Nanobody variants against a Clostridium phosphoesterase

The site considered here, on a phosphoesterase from Clostridium, mixes serines and asparagines with tyrosines and aliphatic side chains. A binder must cover the nonpolar surface while replacing the hydrogen bonds that nearby polar groups would otherwise make with water. Nothing here is measured in a laboratory: all structures and outcomes are computed predictions.

The target sequence is: MLIAVVSDTHRMNKFINLAKEAIKDADILIHLGDNIEDVEILERNFNGKVYAVAGNCDYSSKYPKEGIIEVCGKKIFYTHGDLYGVKSSINNIYYKGRELGADVVLFGHTHQQLIEKGEGVILMNPGSVSLPRLKGRYIGIIDIDDNGDIDTYLREIKE

The starting nanobody is: QLQLQESGPGLVKPSETLSLTCTVSGGSVSVEGQLLGWIRQPPGKGLEWIGDINDSGIPNYNPSLENRVTISVDTSKNQFSLKLSSVTAADTAVYYCARGSSTQVLGSAGGVRGQGTLVTVSS

Co-folded model of the target and the binder:
Amino acid sequence: MLIAVVSDTHRMNKFINLAKEAIKDADILIHLGDNIEDVEILERNFNGKVYAVAGNCDYSSKYPKEGIIEVCGKKIFYTHGDLYGVKSSINNIYYKGRELGADVVLFGHTHQQLIEKGEGVILMNPGSVSLPRLKGRYIGIIDIDDNGDIDTYLREIKE
Amino acid sequence: QLQLQESGPGLVKPSETLSLTCTVSGGSVSVEGQLLGWIRQPPGKGLEWIGDINDSGIPNYNPSLENRVTISVDTSKNQFSLKLSSVTAADTAVYYCARGSSTQVLGSAGGVRGQGTLVTVSS
């Protein structure tokens, strides 16, 4: 099961379309907000399931502020991150994930890609394909095999 | 070699304030880009983050506790502290102080954590 994670696309169609090519092999798309209208472009001709959350710059009620899904027996908690102060510290969101029994915690908001492994919880921020604050443009990839083994990595998007 | 050591009373009465100090040795308590914080583990439960404070003195607290928590730094003593007011039996736990960067899980192998101290809330 392959999950693509995209965040902070900020209405920049050039980079949204590049991300659209990079997600084609995924079974699931998760968009972490800023901005939820960009999901419409990403989901055209996408054959998998789509989940999304609203970010701090999203004012529509179409998508929730956070969500939980189960994939191959693994629990994934996803949110934009602004409600958890992720610009100051990842500790609030990490320990929230542990409270929820999450195997993976997804967030955005910082525009800074990160994969951090705590005790039994994987944190991932894919960064921003549109407005990265670190070198490179990425989407996140979560690969869960039939045994429930989780592999997480960043897939670079080149212009 | 950086080390962190918790100290304070092991027994606190209900409704009183739990007060712990973390003494830092082998380095400065205040380091650019580092967070200082507190974690606890109640009996039979997982670790719970209490809060942290950055190198500019700006705290970030667990929302479930934020009305009762104060974290402060005393650079003159190379220490930082936790105060948790209005305690109940639910606040009985092993308390750990820790240091790490803002991109590390506080108390993880990538950072530094004290040995922990048991605080019991009981009449």
């Amino acid at each position: 099961m392959l999950i693509a994670v995209v965040s902070d696309t900020h209405r920049m169609n050039k980079f949204i379309n590049l991300a659209k090519e990079a997600i084609k092999d995924a079974d699931i798309l998760i968009h972490l907000g800023d901005n939820i209208e960009d999901v419409e472009i990403l989901e055209r001709n996408f054959n998998g399931k789509v989940y999304a959350v609203a970010g701090n710059c999203d004012y529509s009620s179409k998508y929730p502020k956070e969500g939980i899904i189960e994939v191959c027996g693994k629990k994934i908690f996803y949110t934009h991150g602004d409600l958890y102060g992720v610009k100051s510290s990842i500790n609030n969101i990490y320990y929230k994930g542990r409270e929820l029994g999450a195997d993976v915690v997804l967030f955005g908001h910082t525009h800074q890609q990160l994969i951090e492994k705590g005790e039994g919880v994987i944190l991932m921020n894919p960064g921003s394909v549109s407005l990265p604050r670190l070198k490179g443009r990425y989407i996140g990839i979560i690969d869960i095999d039939d045994n429930g083994d989780i592999d997480t990595y960043l897939r670079e998007i080149k212009e | 070699q950086l080390q962190l050591q918790e100290s304070g009373p092991g027994l606190v009465k209900p409704s009183e304030t739990l007060s712990l100090t973390c003494t830092v040795s082998g380095g400065s308590v205040s380091v650019e880009g580092q967070l200082l914080g507190w974690i606890r583990q109640p009996p039979g439960k997982g670790l719970e983050w209490i809060g942290d404070i950055n190198d500019s003195g700006i705290p970030n607290y667990n929302p479930s506790l934020e009305n009762r928590v104060t974290i402060s730094v005393d650079t003159s003593k190379n220490q930082f502290s936790l105060k948790l007011s209005s305690v109940t039996a639910a606040d009985t736990a092993v308390y750990y102080c820790a240091r790490g960067s803002s991109t590390q899980v506080l108390g993880s192998a990538g950072g530094v954590r004290g040995q922990g101290t048991l605080v019991t809330v009981s009449s």

Numbering is sequential along each chain and follows no antibody scheme. At the start, the binder's Leu35 in CDR1 and Asp52 in CDR2 meet target Ser89, while its framework Trp49 rests against target Asn91, Asn92 and Tyr95. CDR3 reaches target Asn91, Tyr94, Tyr95 and Leu114. Each round makes swaps in the current lead, the best binder so far, and is compared with it.

Round 1 makes Ser102→Val and Val105→Ile in CDR3. Ser102 grazes target Ser88, Ser89 and Ile90, and Val105 lies against target Tyr94 and Tyr95. With these swaps introduced, predicted affinity falls sharply, and the start remains the lead. The variant cannot be placed reliably, so contacts do not reveal which swap is responsible.

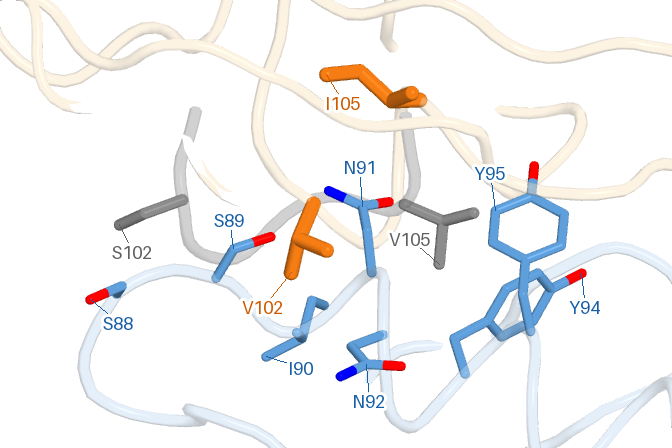
Ser102→Val and Val105→Ile overlaid on the earlier pose near target Ile90, Tyr94 and Tyr95, with old side chains gray, new ones orange and target residues blue. Dashes in these pictures mark polar contacts in a single prediction; only those that persist from model to model count as bonds in the text.

Round 2 pairs Asp52→Tyr with Thr103→Val. Asp52 hydrogen-bonds to target Ser89, and Thr103 rests on target Leu114. The variant's predicted engagement fades greatly, and it is set aside. No dependable binding mode emerges; a bulky ring may be unable to replace the short carboxylate.

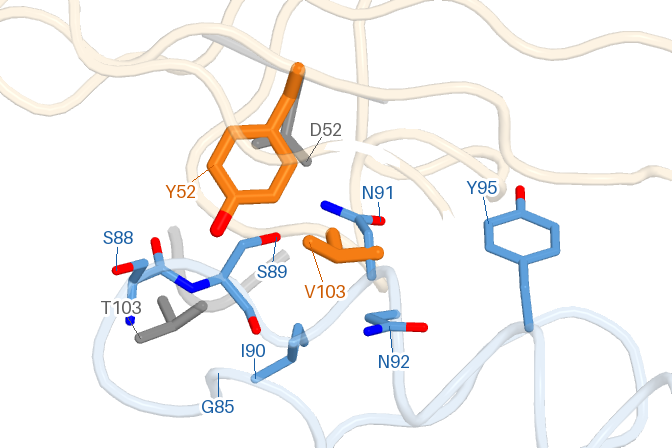
Asp52→Tyr and Thr103→Val overlaid on the earlier pose near target Ser89, Ile90 and Asn91.

Round 3 tries Gln104→Pro and Leu106→Glu. Gln104 brushes target Ile90, Asn91 and Glu116, while the Leu106 backbone hydrogen-bonds to target Asn91 and Tyr95. With these swaps, the binder is expected to bind far less tightly, and neither is kept. Its placement is uncertain, but proline could distort the loop, and glutamate may be costly to bury.

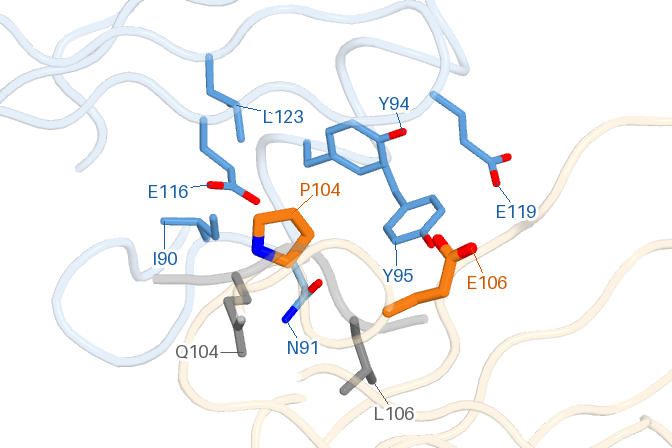
Gln104→Pro and Leu106→Glu overlaid on the earlier pose near target Asn91, Tyr95 and Glu116.

In round 4, Asp52→Leu and Val105→Tyr replace the hydrogen-bond partner of target Ser89 and the valine beside target Tyr94 and Tyr95. Bearing both, the binder is modelled to bind less strongly, so the lead stands. The new contacts are unresolved, although leucine's side chain cannot supply the aspartate's hydrogen bond.

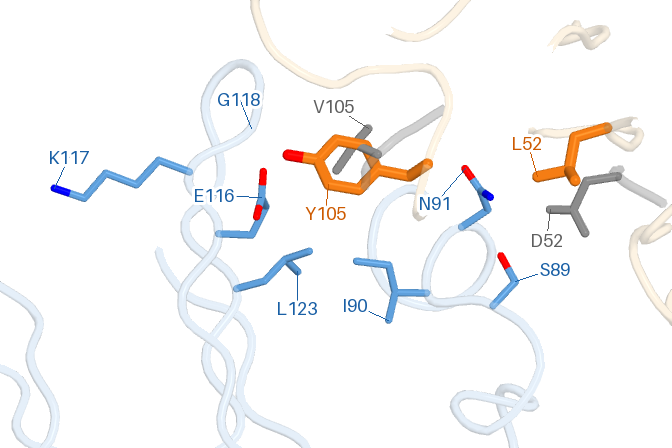
Asp52→Leu and Val105→Tyr with target Ser89, Asn91, Glu116 and Leu123.

Round 5 combines Leu35→Tyr, Asp52→Arg and Ser108→Val. Leu35 and Asp52 both meet target Ser89, whereas Ser108 has no lasting contact. Affinity is estimated to be far below that of the current lead, which stays. No reliable pose results, perhaps because large side chains crowd the target serine.

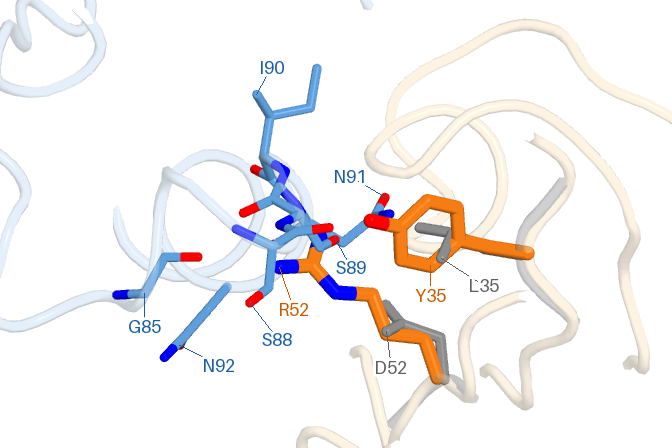
Leu35→Tyr and Asp52→Arg overlaid on the earlier pose near target Ser88, Ser89 and Asn91.

Round 6 makes Ser102→Val, Gln104→Thr and Val105→Ile, changing residues that skim target Ile90 and the one beside the target tyrosines. With these introduced, computed affinity drops steeply, and the variant is discarded. Its pose is unresolved, and the threonine evidently does not rescue the pair from round 1.

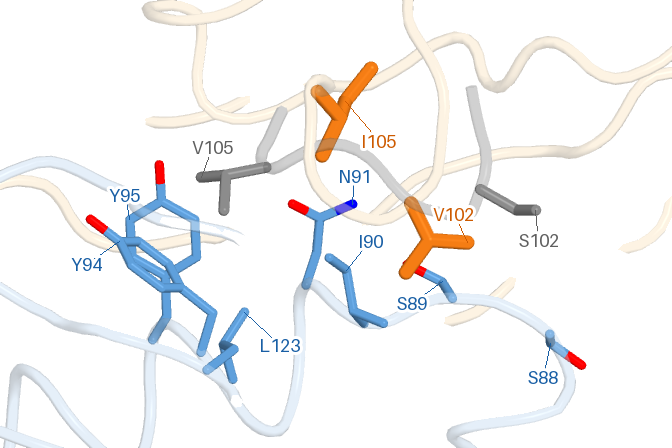
Ser102→Val and Val105→Ile overlaid on the earlier pose near target Ile90, Tyr94 and Leu123.

Round 7 introduces Ser102→Asp and Ser108→Arg. The former serine lightly touches target Ser88 to Ile90, and the latter has no regular partner. Predicted engagement weakens greatly, leaving the lead unchanged. No trustworthy contacts are available, but a charge beside target Ile90 may be unfavorable.

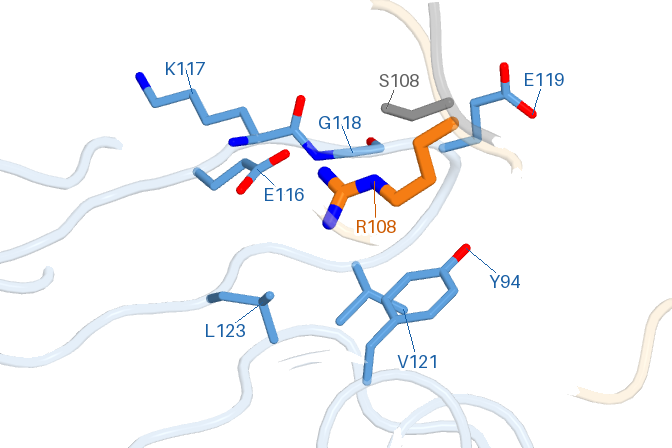
Ser108→Arg with target Tyr94, Glu116 and Glu119.

Round 8 places Thr103→Met and Val105→Met at the positions facing target Leu114 and the target tyrosines, respectively. The binder is expected to hold much less tightly, and both swaps are dropped. It finds no dependable pose; long, flexible side chains may fit less well than compact, β-branched ones.

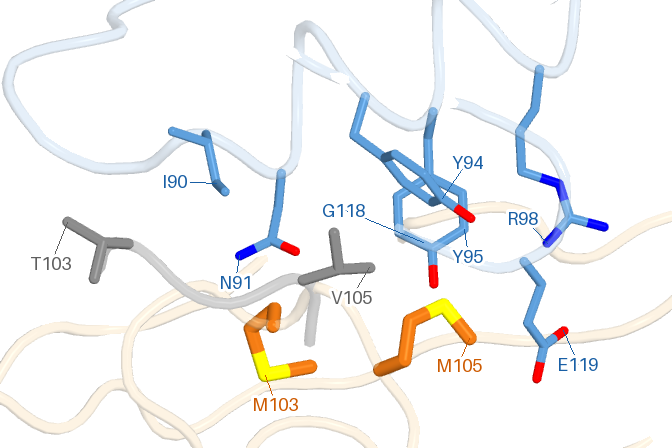
Thr103→Met and Val105→Met overlaid on the earlier pose near target Ile90, Tyr94 and Tyr95.

Round 9 makes Val31→Ser in CDR1 and Pro59→Thr in CDR2, where neither original residue contacts the target consistently. Bearing these swaps, the binder is predicted to bind more strongly and becomes the current lead. The new residues also lack steady contacts, which leaves the gain unexplained; an effect on loop conformation is possible.

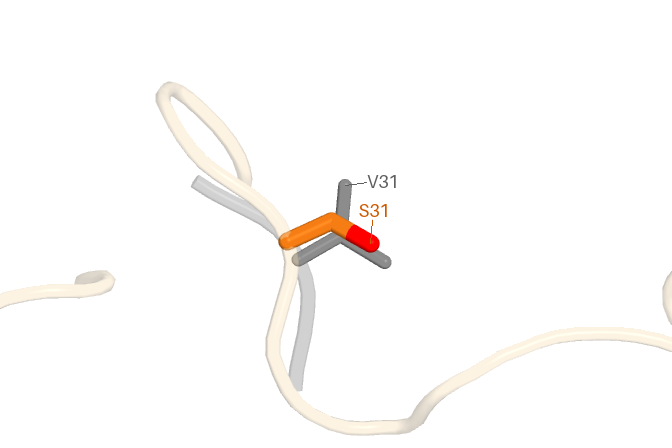
Val31→Ser, with no target residue near enough to draw.

Round 10 tries Ser102→Leu and Leu106→Ser. Ser102 now grazes only target Ile90, and Leu106 leans on target Asn91 while keeping its backbone bonds. Estimated affinity is much lower than that of the current lead, which is retained. The pose is uncertain; leucine may crowd position 102, or serine may give up useful packing at 106.

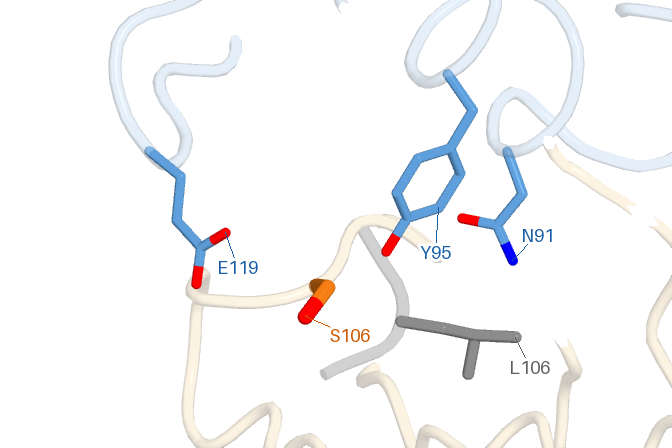
Leu106→Ser with target Asn91, Tyr95 and Glu119.

Round 11 combines Asn54→His, Asn60→His and Leu106→Tyr. Both asparagines brush target Ser88, Asn60 also skims target Gly85 and Ser89, and Leu106 meets target Asn91 and Tyr95. With these introduced, predicted affinity falls, and none is kept. His54 has no steady contact, but His60 hydrogen-bonds to target Ser88. Tyr106 keeps the backbone bonds and, with binder Ile39 and Leu47, presses on target Tyr95, while binder Ser102 gains a backbone bond to target Ile90. However, binder Asp52 loses a hydrogen bond that it makes to target Asn91 in the lead, which may outweigh these additions.

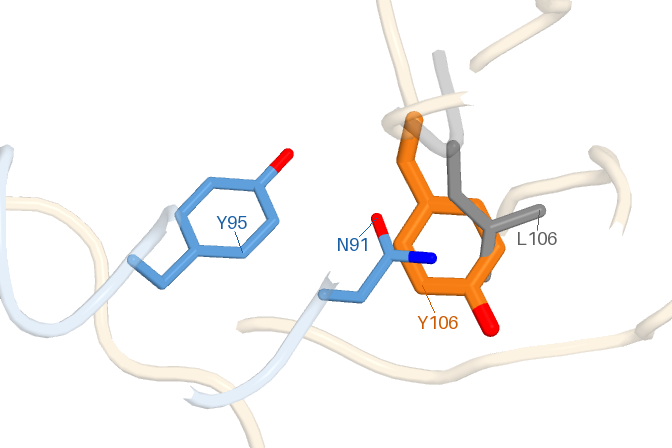
Leu106→Tyr with target Asn91 and Tyr95.

Round 12 makes Leu35→Asn, Gln104→Thr and Gly111→Ala. Leu35 rests on target Ser89, Gln104 skims target Ile90, Asn91 and Glu116, and Gly111 has no persistent contact. Predicted engagement intensifies, and the variant becomes the current lead. Asn35 hydrogen-bonds to the backbone of target Ser88, and the Thr104 backbone to target Asn91. Elsewhere, binder Asn60 bonds to target Ser88, and binder Ser102 pairs backbone to backbone with target Ile90. Better polar matching plausibly explains the gain, though no swap can be credited alone.

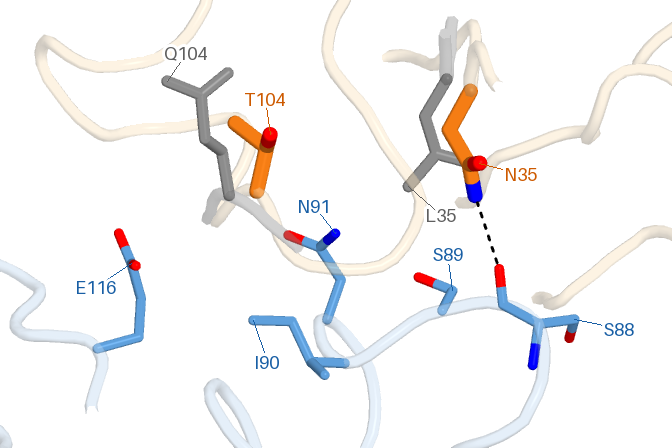
Leu35→Asn and Gln104→Thr with target Ser88, Ser89, Ile90 and Asn91.

Round 13 pairs Asp52→Tyr with Thr103→Tyr. Asp52 bonds to target Ser89 and Asn91, and Thr103 lies on target Leu114. The binder is expected to bind far less tightly, so the lead stands. As in round 2, no reliable pose appears, possibly reflecting lost hydrogen bonds and excess bulk.

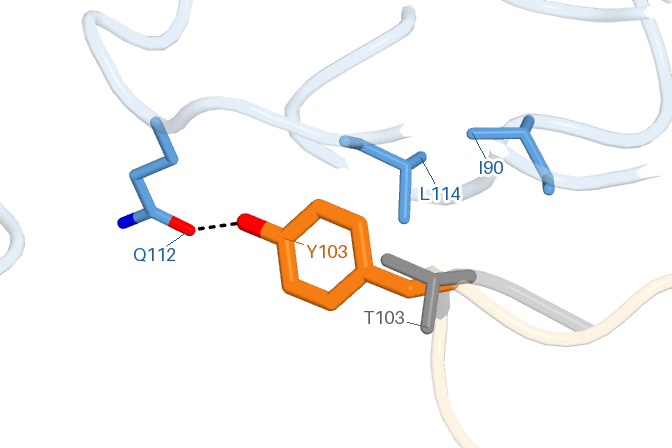
Thr103→Tyr with target Ile90, Gln112 and Leu114.

Round 14 makes Asn60→His and Thr104→Gln. Asn60 bonds to target Ser88 and rests on target Ser89, while the Thr104 backbone bonds to target Asn91. Bearing these swaps, the binder is modelled to bind much less strongly, and neither is carried forward. His60 only grazes target Gly85 and Ser88, Gln104 resumes its earlier light contacts, and the backbone bond from binder Ser102 to target Ile90 disappears. These bonds may therefore depend on one another.

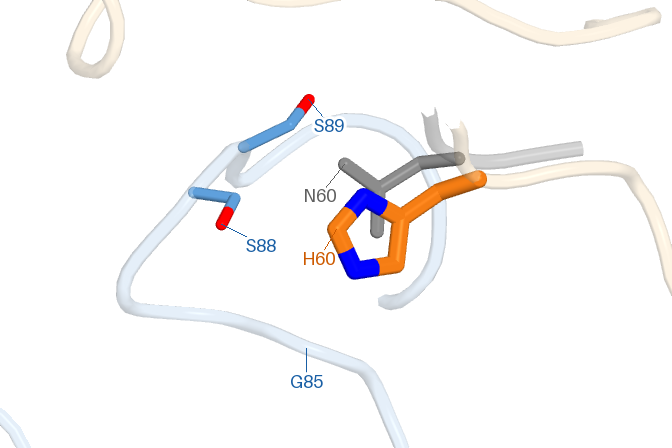
Asn60→His with target Gly85, Ser88 and Ser89.

Round 15 tries Asp52→Thr and Thr104→Phe. Both outgoing residues bond to target Asn91, and Asp52 also to target Ser89. Affinity is estimated to be far lower than that of the current lead, which stays. The variant cannot be placed with confidence; threonine may not reproduce the carboxylate's bonds, and phenylalanine may displace CDR3.

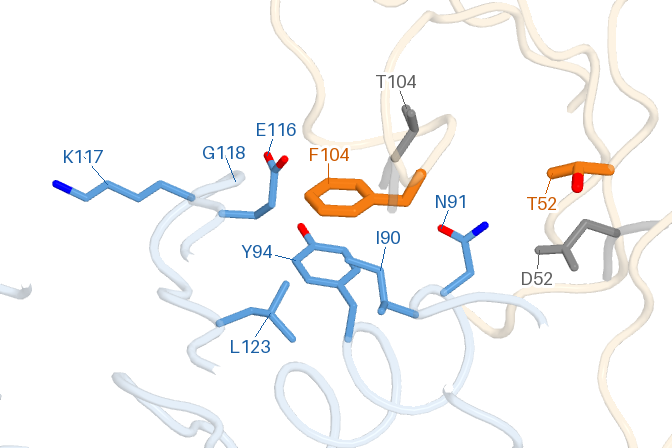
Asp52→Thr and Thr104→Phe with target Ile90, Asn91, Tyr94 and Glu116.

Round 16 makes Val105→Ile and Ala109→Pro. Val105 lies against target Tyr94 and Tyr95, and Ala109 has no steady partner. With these introduced, predicted affinity rises, and the variant takes the lead. Ile105 fits against target Tyr94, Glu116 and Leu123, and binder Thr103 now also reaches target Ile90. Pro109 makes no lasting contact but may stiffen the loop. Isoleucine's acceptance here suggests that Ser102→Val drove the losses in rounds 1 and 6, although the surrounding sequence also differs.

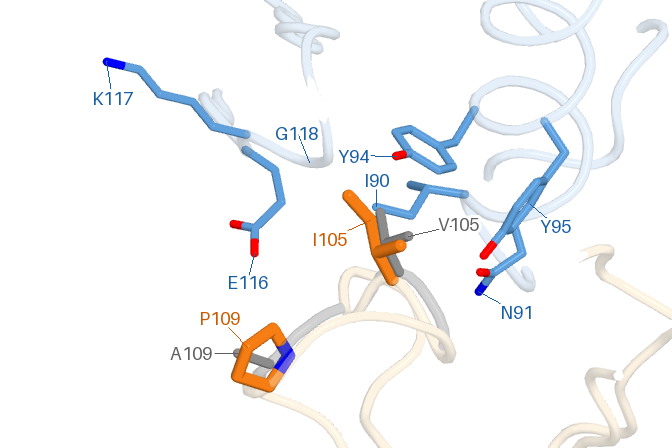
Val105→Ile and Ala109→Pro with target Ile90, Tyr94, Tyr95 and Glu116.

The round 16 design is the best overall, with a confidently modelled interface and predicted binding far stronger than the start's. It carries Val31→Ser, Leu35→Asn, Pro59→Thr, Gln104→Thr, Val105→Ile, Ala109→Pro and Gly111→Ala.

Its sequence is: QLQLQESGPGLVKPSETLSLTCTVSGGSVSSEGQNLGWIRQPPGKGLEWIGDINDSGITNYNPSLENRVTISVDTSKNQFSLKLSSVTAADTAVYYCARGSSTTILGSPGAVRGQGTLVTVSS

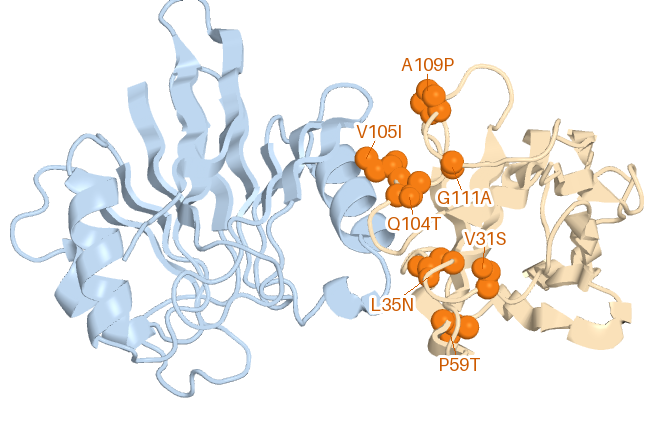
The whole final complex, with the target pale blue, the binder pale orange and side chains that differ from the start as orange spheres.

The predictions favor a binder that meets the target's Ser88 to Asn91 stretch with short polar side chains and backbone hydrogen bonds. Binder Asn35 and Asn60 engage target Ser88, and binder Asp52 engages target Ser89. The CDR3 backbone bonds to target Ile90 at Ser102, and to target Asn91 at Thr104 and Leu106. Around this polar core, binder Trp49 covers target Asn91, Asn92 and Tyr95. Compact, β-branched residues complete the packing, with Thr103 on target Ile90 and Leu114, and Ile105 on target Tyr94, Glu116 and Leu123.

The predictions disfavor variants that replace binder Asp52, Ser102, Thr103 or Leu106, or that put histidine at 60, proline or phenylalanine at 104, or methionine or tyrosine at 105. Because every round changes several residues together, these preferences are inferences from combinations of swaps.